# Side-chain substitutions in a nanobody directed at ParE

The target was the bacterial plasmid stabilization protein ParE: MTAYGLSLAAEDDLRGIWRYTYDTWGAEQADKYFDQIEACCDAVGAGRARYKSFSALPDGVQIHRCERHYIVWLVGERPIIIAILHERMDFVQRLKDRF

The starting nanobody, numbered sequentially like the target, was: QVQLVESGGGLVQAGGSLRLSCAASGRTYLFYAMGWFRQAQGKEREFVATIRYSGGSTYYTNSVKGRFTISRDDATNTVYLQMNSLKPEDTAIYYCAALVGDDDSDPTSPGGYAYWGQGTQVTVSS

All structures and binding effects described here were predicted by computation, and none was measured experimentally.

## Trial 1: A114V

The CDR3 substitution A114V was predicted to be beneficial, and the variant became the incumbent, the best design so far. Ala114 had only grazed the target's Trp18, whereas valine rested against it. The added methyl groups probably covered the indole ring more fully, outweighing the loss of a contact between binder Tyr32 and target Arg15.

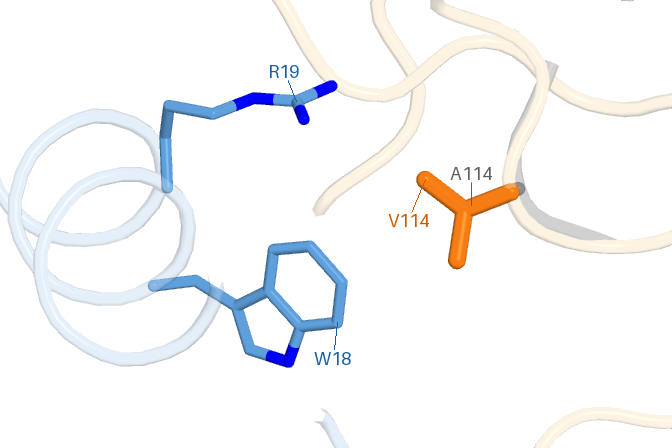
A114V beside target Trp18 and Arg19, with the old side chain in gray, the new one in orange and target residues in blue. Dashes in these pictures mark polar contacts in a single prediction; a bond that most other predictions lack is treated as absent in the text.

## Trial 2: Y29R, V114I, Y115H

The calculation disfavored Y29R in CDR1 combined with V114I and Y115H in CDR3, and the incumbent was retained. Arg29 replaced tyrosine's hydrogen bond to target Glu38 with a salt bridge and met Phe34, but gave up contact with Leu14 and a backbone hydrogen bond to Arg15. Ile114 reached target Tyr22 as well as Trp18, while His115 lost tyrosine's contact with Trp18. The new interactions apparently did not repay the losses, though no single substitution could be blamed.

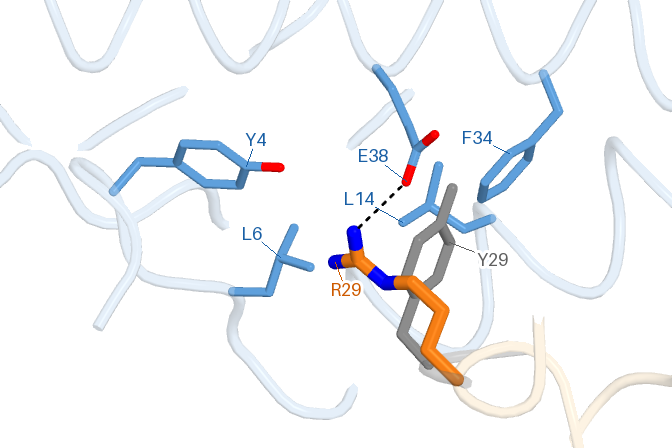
Y29R with target Tyr4, Leu6, Leu14, Phe34 and Glu38.

## Trial 3: Y29I

Y29I alone was predicted to be strongly deleterious and was discarded. Tyr29 had lain against target Leu14 while hydrogen-bonding to Glu38 and, through the backbone, to Arg15. The isoleucine variant could not be placed reliably on the target, suggesting that a short, branched hydrocarbon was a poor substitute for a long ring with a polar tip.

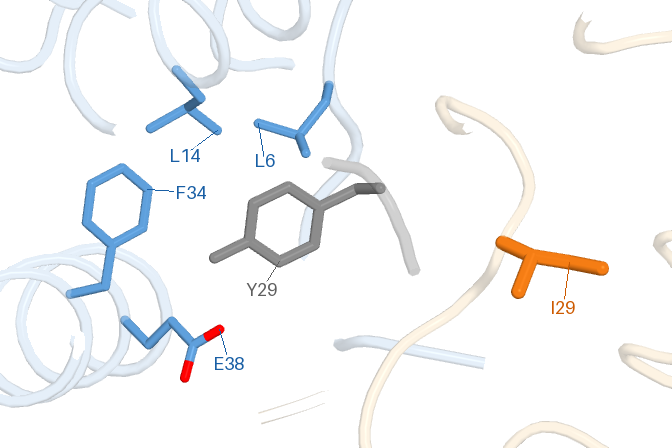
Y29I laid onto the earlier design's pose, with target Leu6, Leu14, Phe34 and Glu38.

## Trial 4: R27K, L30I, Y115L

Together, R27K and L30I in CDR1 and Y115L in CDR3 were strongly disfavored, leaving the incumbent in place. Arg27 had formed salt bridges with target Asp31, Asp35 and Glu38, Leu30 had nestled against Arg15, Trp18 and Phe34, and Tyr115 had touched Trp18. Although charge and hydrophobicity were broadly conserved, no dependable binding arrangement emerged, so side-chain shape probably mattered too.

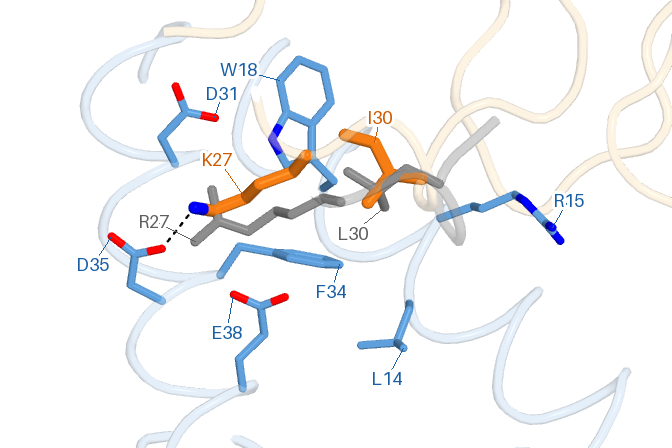
R27K and L30I with target Arg15, Trp18, Asp31, Phe34, Asp35 and Glu38.

## Trial 5: F31L, D102N, G112N

F31L in CDR1, with D102N and G112N in CDR3, was favored by the calculation and gave a new incumbent. Binder residue 31 still only brushed target Arg15, residue 102 still had no persistent partner, and residue 112 kept its backbone hydrogen bond to Arg19. Elsewhere, framework Gln1 gained a backbone hydrogen bond to target Asp31. That bond may have helped, but the contacts did not reveal which substitution was responsible.

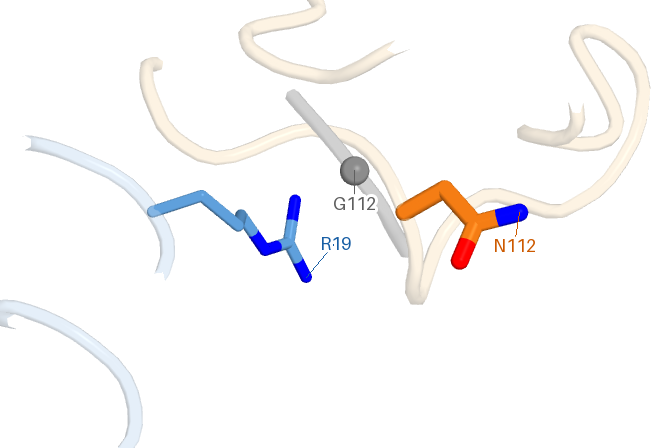
G112N beside target Arg19.

## Trial 6: L30F

A strongly deleterious effect was predicted for L30F, which was rejected. Leu30 had fitted against the target's aromatic Trp18 and Phe34, and with phenylalanine the binder's position became uncertain. A larger, rigid ring may have been too bulky for the space beside them.

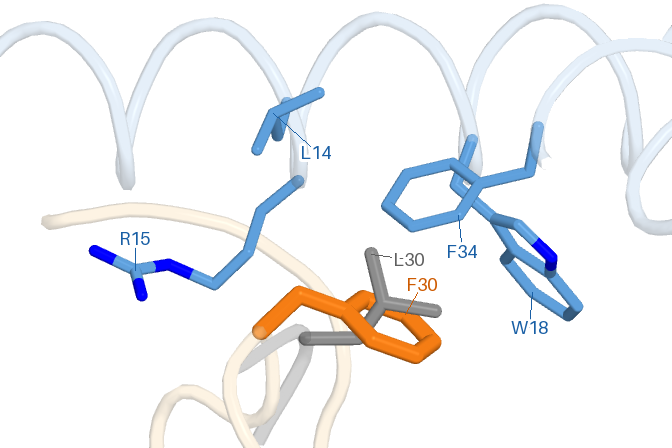
L30F with target Leu14, Arg15, Trp18 and Phe34.

## Trial 7: R27K, L31I, N112R

The combination of R27K, L31I and N112R was disfavored and was not kept. Lys27 preserved the salt bridges to target Asp35 and Glu38 but lost both the salt bridge and the hydrogen bond to Asp31, which also lost its bond to binder Gln1. Ile31 remained peripheral. Arg112 gave up the backbone hydrogen bond to target Arg19 and brought a like charge close to it. Either lysine's narrower bonding reach or this repulsion could have contributed.

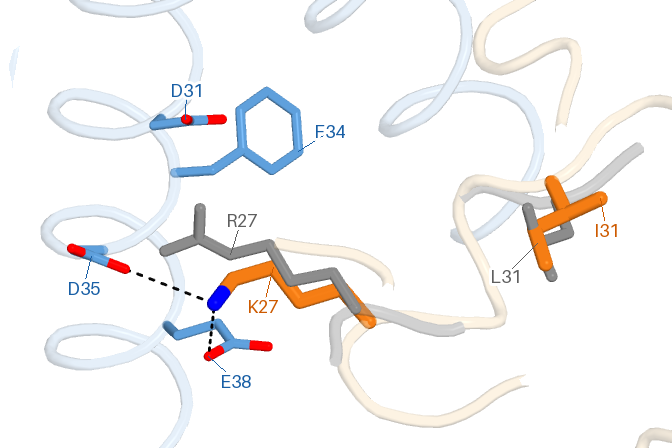
R27K and L31I with target Asp31, Phe34, Asp35 and Glu38.

## Trial 8: G55D, S105L

G55D in CDR2 and S105L in CDR3 were jointly predicted to be beneficial, and both entered the incumbent. Residue 55 made no lasting target contact before or after. Leu105, unlike serine, leaned against target Arg19, whose methylene groups offer a nonpolar surface despite its charged tip. This was a plausible source of the gain, although the substitutions were not tested separately.

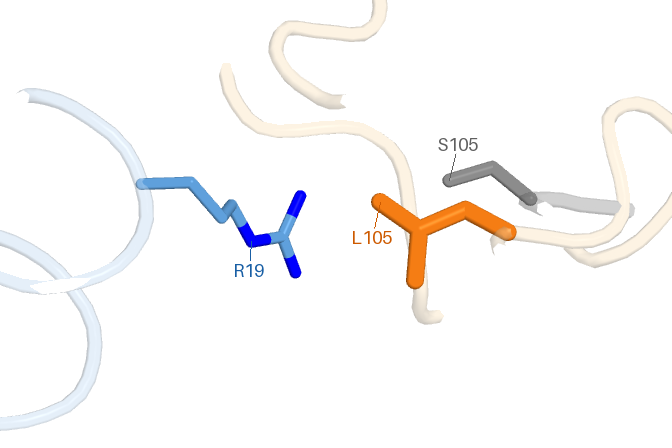
S105L beside target Arg19.

## Trial 9: G111A

G111A in CDR3 was predicted to be neutral, so the incumbent stood. Glycine had made no stable contact, and the added methyl group merely skimmed target Arg19, probably burying too little surface to matter.

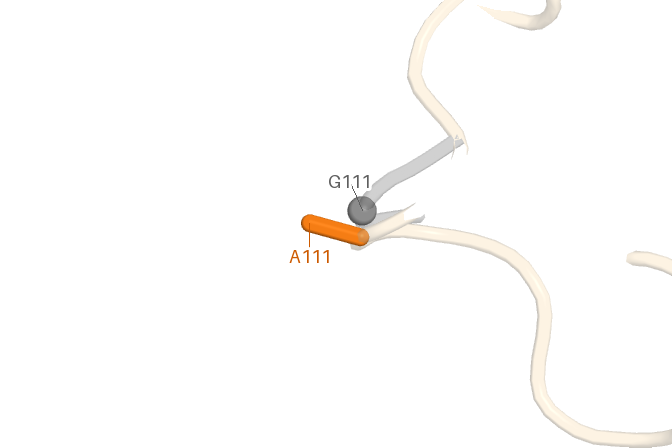
G111A, with no target residue close enough to be drawn.

## Trial 10: R27Y, L30K, Y32Q

The calculation strongly disfavored the CDR1 set R27Y, L30K and Y32Q, and it was dropped. The variant had no credible placement on the target. Tyr27 lacked the charge that had paired with target Asp31, Asp35 and Glu38, Lys30 put a charge where leucine had met Trp18 and Phe34, and Gln32 removed a ring that had lain against Arg15. Any of these could have undermined the interface.

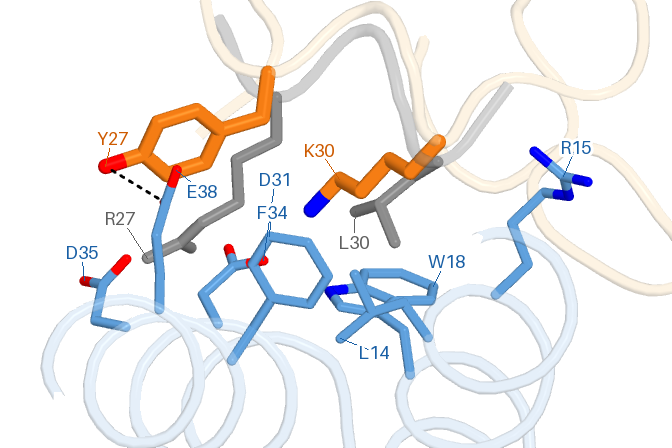
R27Y and L30K with target Arg15, Trp18, Asp31, Phe34, Asp35 and Glu38.

## Trial 11: R27P

R27P was predicted to be strongly deleterious, and the incumbent was unchanged. Proline kept contact with target Phe34 but lost arginine's salt bridges and its hydrogen bond to the Asp31 backbone. Binder Tyr29 also left Glu38, and Gln1 lost its bond to Asp31. New contacts of Tyr29 with target Leu6 and Glu11, and of Leu30 with Leu14, did not compensate. Arg27 thus appeared to anchor the loop, though proline's backbone constraint may have added to the cost.

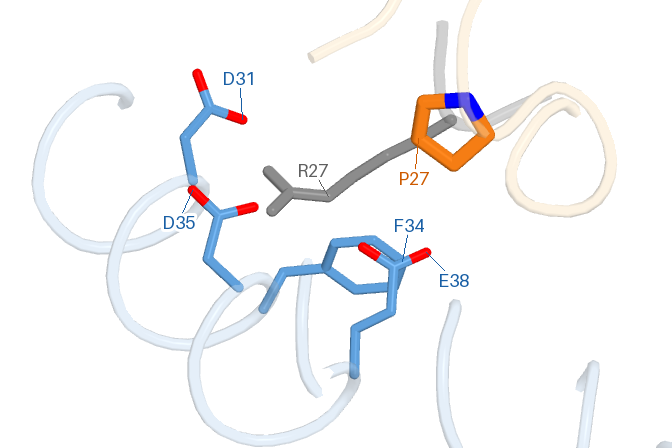
R27P with target Asp31, Phe34, Asp35 and Glu38.

## Trial 12: R27H, Y32K, Y115R

R27H, Y32K and Y115R were strongly disfavored as a group and were set aside. His27, shorter than arginine and mostly uncharged, retained only the contact with target Phe34, and binder Tyr29 again parted from Glu38. Lys32 still touched target Arg15 but now placed a positive charge beside it. Arg115 stayed against Trp18 and gained a salt bridge to target Asp31, which apparently could not offset the disruption in CDR1.

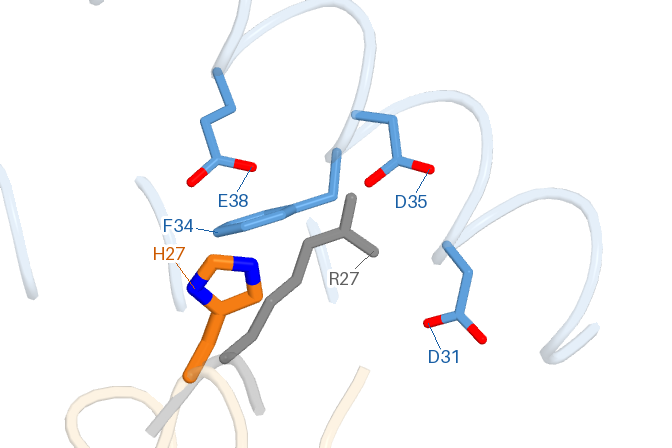
R27H with target Asp31, Phe34, Asp35 and Glu38.

## Trial 13: N112E

A neutral effect was predicted for N112E, and Asn112 was retained. Glutamate kept the backbone hydrogen bond to target Arg19 and added a salt bridge with it. The ion pair may have returned no more than the cost of stripping water from the charges, as is common at protein surfaces.

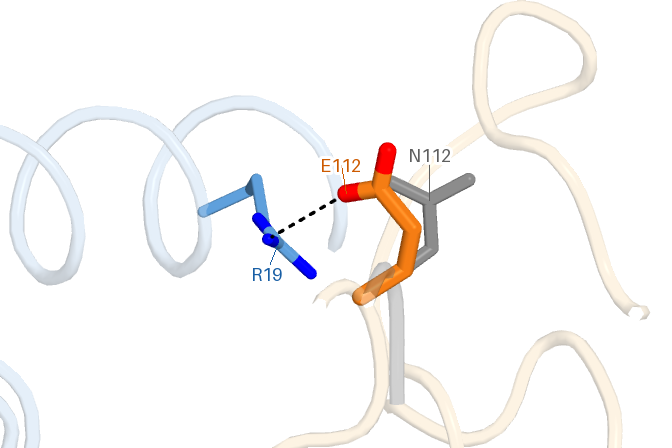
N112E beside target Arg19.

## Trial 14: L30I

L30I was disfavored by the calculation and was not adopted. Isoleucine still met target Trp18 and Phe34 but no longer Arg15, while binder Arg27 lost its hydrogen bond to the Asp31 backbone and its close packing with Glu38. Moving the branch nearer the backbone seemed enough to disturb the seating of CDR1. Together with L30F, this pointed to a preference for leucine's particular shape.

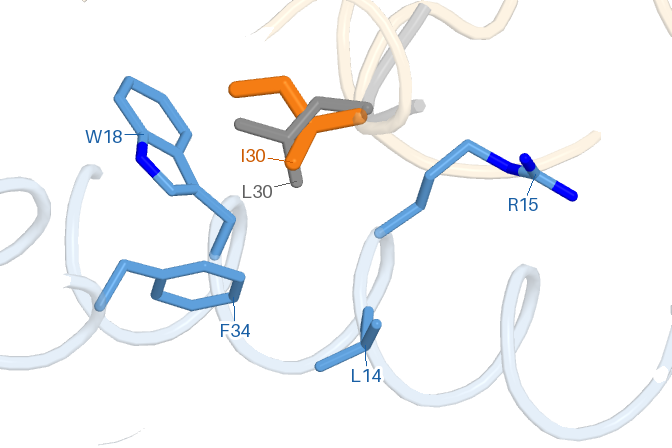
L30I with target Leu14, Arg15, Trp18 and Phe34.

## Trial 15: L31Q

The CDR1 substitution L31Q was predicted to be strongly deleterious, so leucine stayed. Both side chains made only glancing contact with target Arg15, and the contacts therefore did not explain the result. A nonpolar residue here may have supported the loop's own conformation.

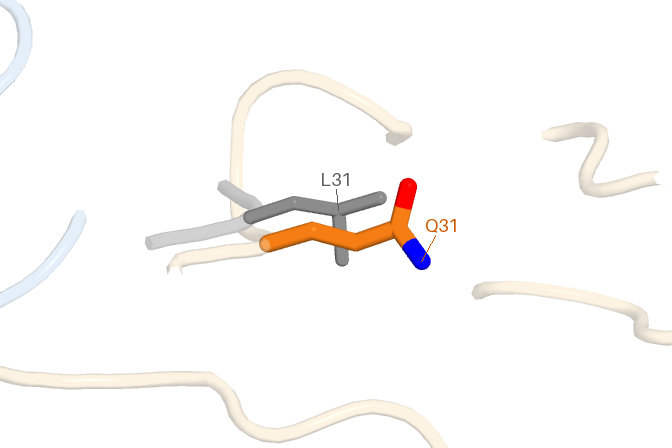
L31Q, with no target residue close enough to be drawn.

## Trial 16: Y29F, Y32F, Y115R

The calculation strongly disfavored Y29F with Y32F and Y115R, and the incumbent remained. Phe29 kept its contacts with target Leu14 and Phe34 and the backbone bond to Arg15, but without a hydroxyl it lost Glu38. Phe32 disengaged from Arg15, and Arg115 traded Trp18 for a salt bridge with target Asp31. Binder Arg27 also lost its hydrogen bond to the Asp31 backbone. The result was consistent with a role for the Tyr29 hydroxyl but did not isolate it.

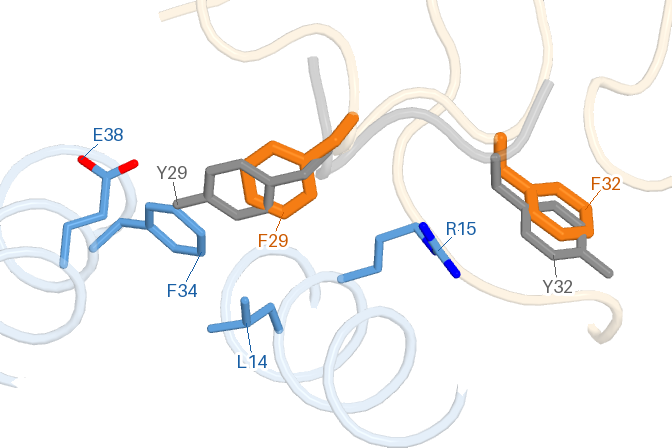
Y29F and Y32F with target Leu14, Arg15, Phe34 and Glu38.

## Trial 17: G101T

G101T in CDR3 was predicted to be beneficial and was carried into the incumbent. Threonine, like glycine, made only light contact with target Arg15 and Arg19. However, neighboring Asn102 settled against target Gly16, while binder Tyr32 lost contact with Arg15. The benefit was probably indirect, perhaps because threonine restricted a flexible backbone to a useful conformation.

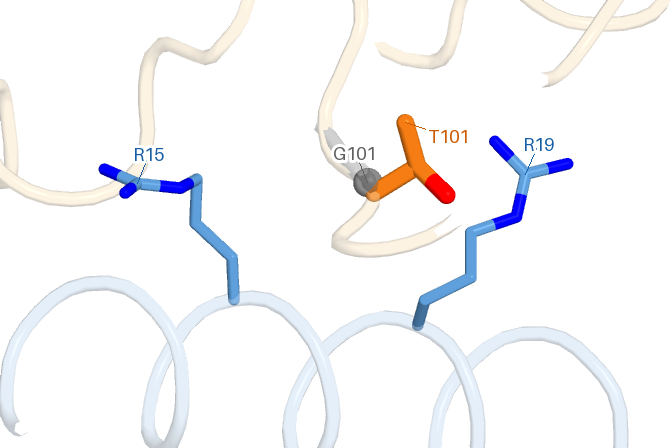
G101T with target Arg15 and Arg19.

## Trial 18: N102F, L105Y

The CDR3 pair N102F and L105Y was strongly disfavored and was not retained. Asn102 had lain against target Asp12 and Gly16, and Leu105 had by then only brushed Arg19. Neither aromatic replacement found a consistent partner. Binder Val100 also lost contact with Arg15, and both Val100 and Asn112 lost their backbone hydrogen bonds to Arg19. One or both rings may have displaced the loop from the target helix.

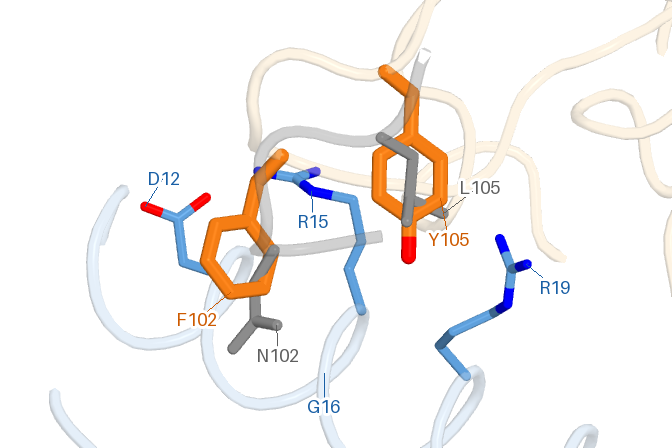
N102F and L105Y with target Asp12, Arg15, Gly16 and Arg19.

## The final design

The best design came from trial 17 and carried F31L, G55D, G101T, D102N, S105L, G112N and A114V. The calculation strongly favored it over the starting nanobody and modelled its interface with confidence.

Its sequence was: QVQLVESGGGLVQAGGSLRLSCAASGRTYLLYAMGWFRQAQGKEREFVATIRYSDGSTYYTNSVKGRFTISRDDATNTVYLQMNSLKPEDTAIYYCAALVTNDDLDPTSPGNYVYWGQGTQVTVSS

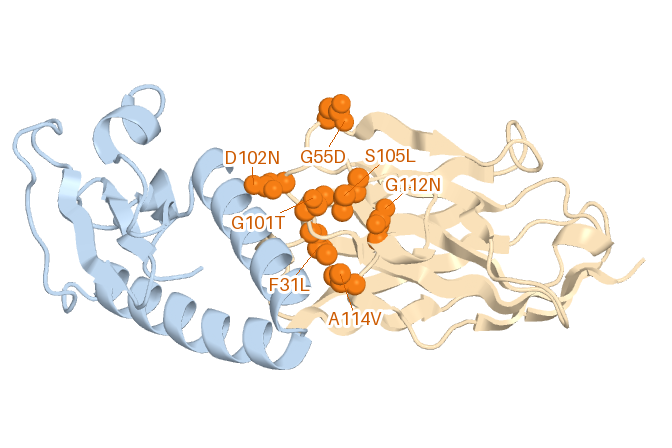
The whole final complex, with the target in pale blue, the binder in pale orange and side chains that differ from the start as orange spheres.

## What the predictions favored against ParE

On this largely helical target surface, the predictions favored leaving the central CDR1 contacts intact. Binder position 27 called for arginine, whose guanidinium group bridged target Asp31, Asp35 and Glu38. Position 29 suited tyrosine, with its ring against target Leu6, Leu14 and Phe34 and its hydroxyl available to Glu38. Position 30 suited leucine, fitted against Arg15, Trp18 and Phe34. Every variant altering one of these positions was disfavored. Binder position 31 preferred leucine to glutamine despite scant target contact.

In CDR3, the predictions favored modest changes around the existing contacts. Val100 and Tyr115 covered target Trp18, and Val114, initially also against Trp18, finally rested on Tyr22. Threonine was preferred to glycine at 101, compact Asn102 lay against target Asp12 and Gly16, and Val100 and Asn112 held Arg19 through backbone hydrogen bonds.

The calculations argued against extra bulk at binder position 30 and against giving up the bonds to the target's acidic patch. With less certainty, since these changes came in groups, they also discouraged aromatic rings at 102 and 105 and positive charges beside target Arg15 or Arg19. An added salt bridge did not in itself improve predicted binding.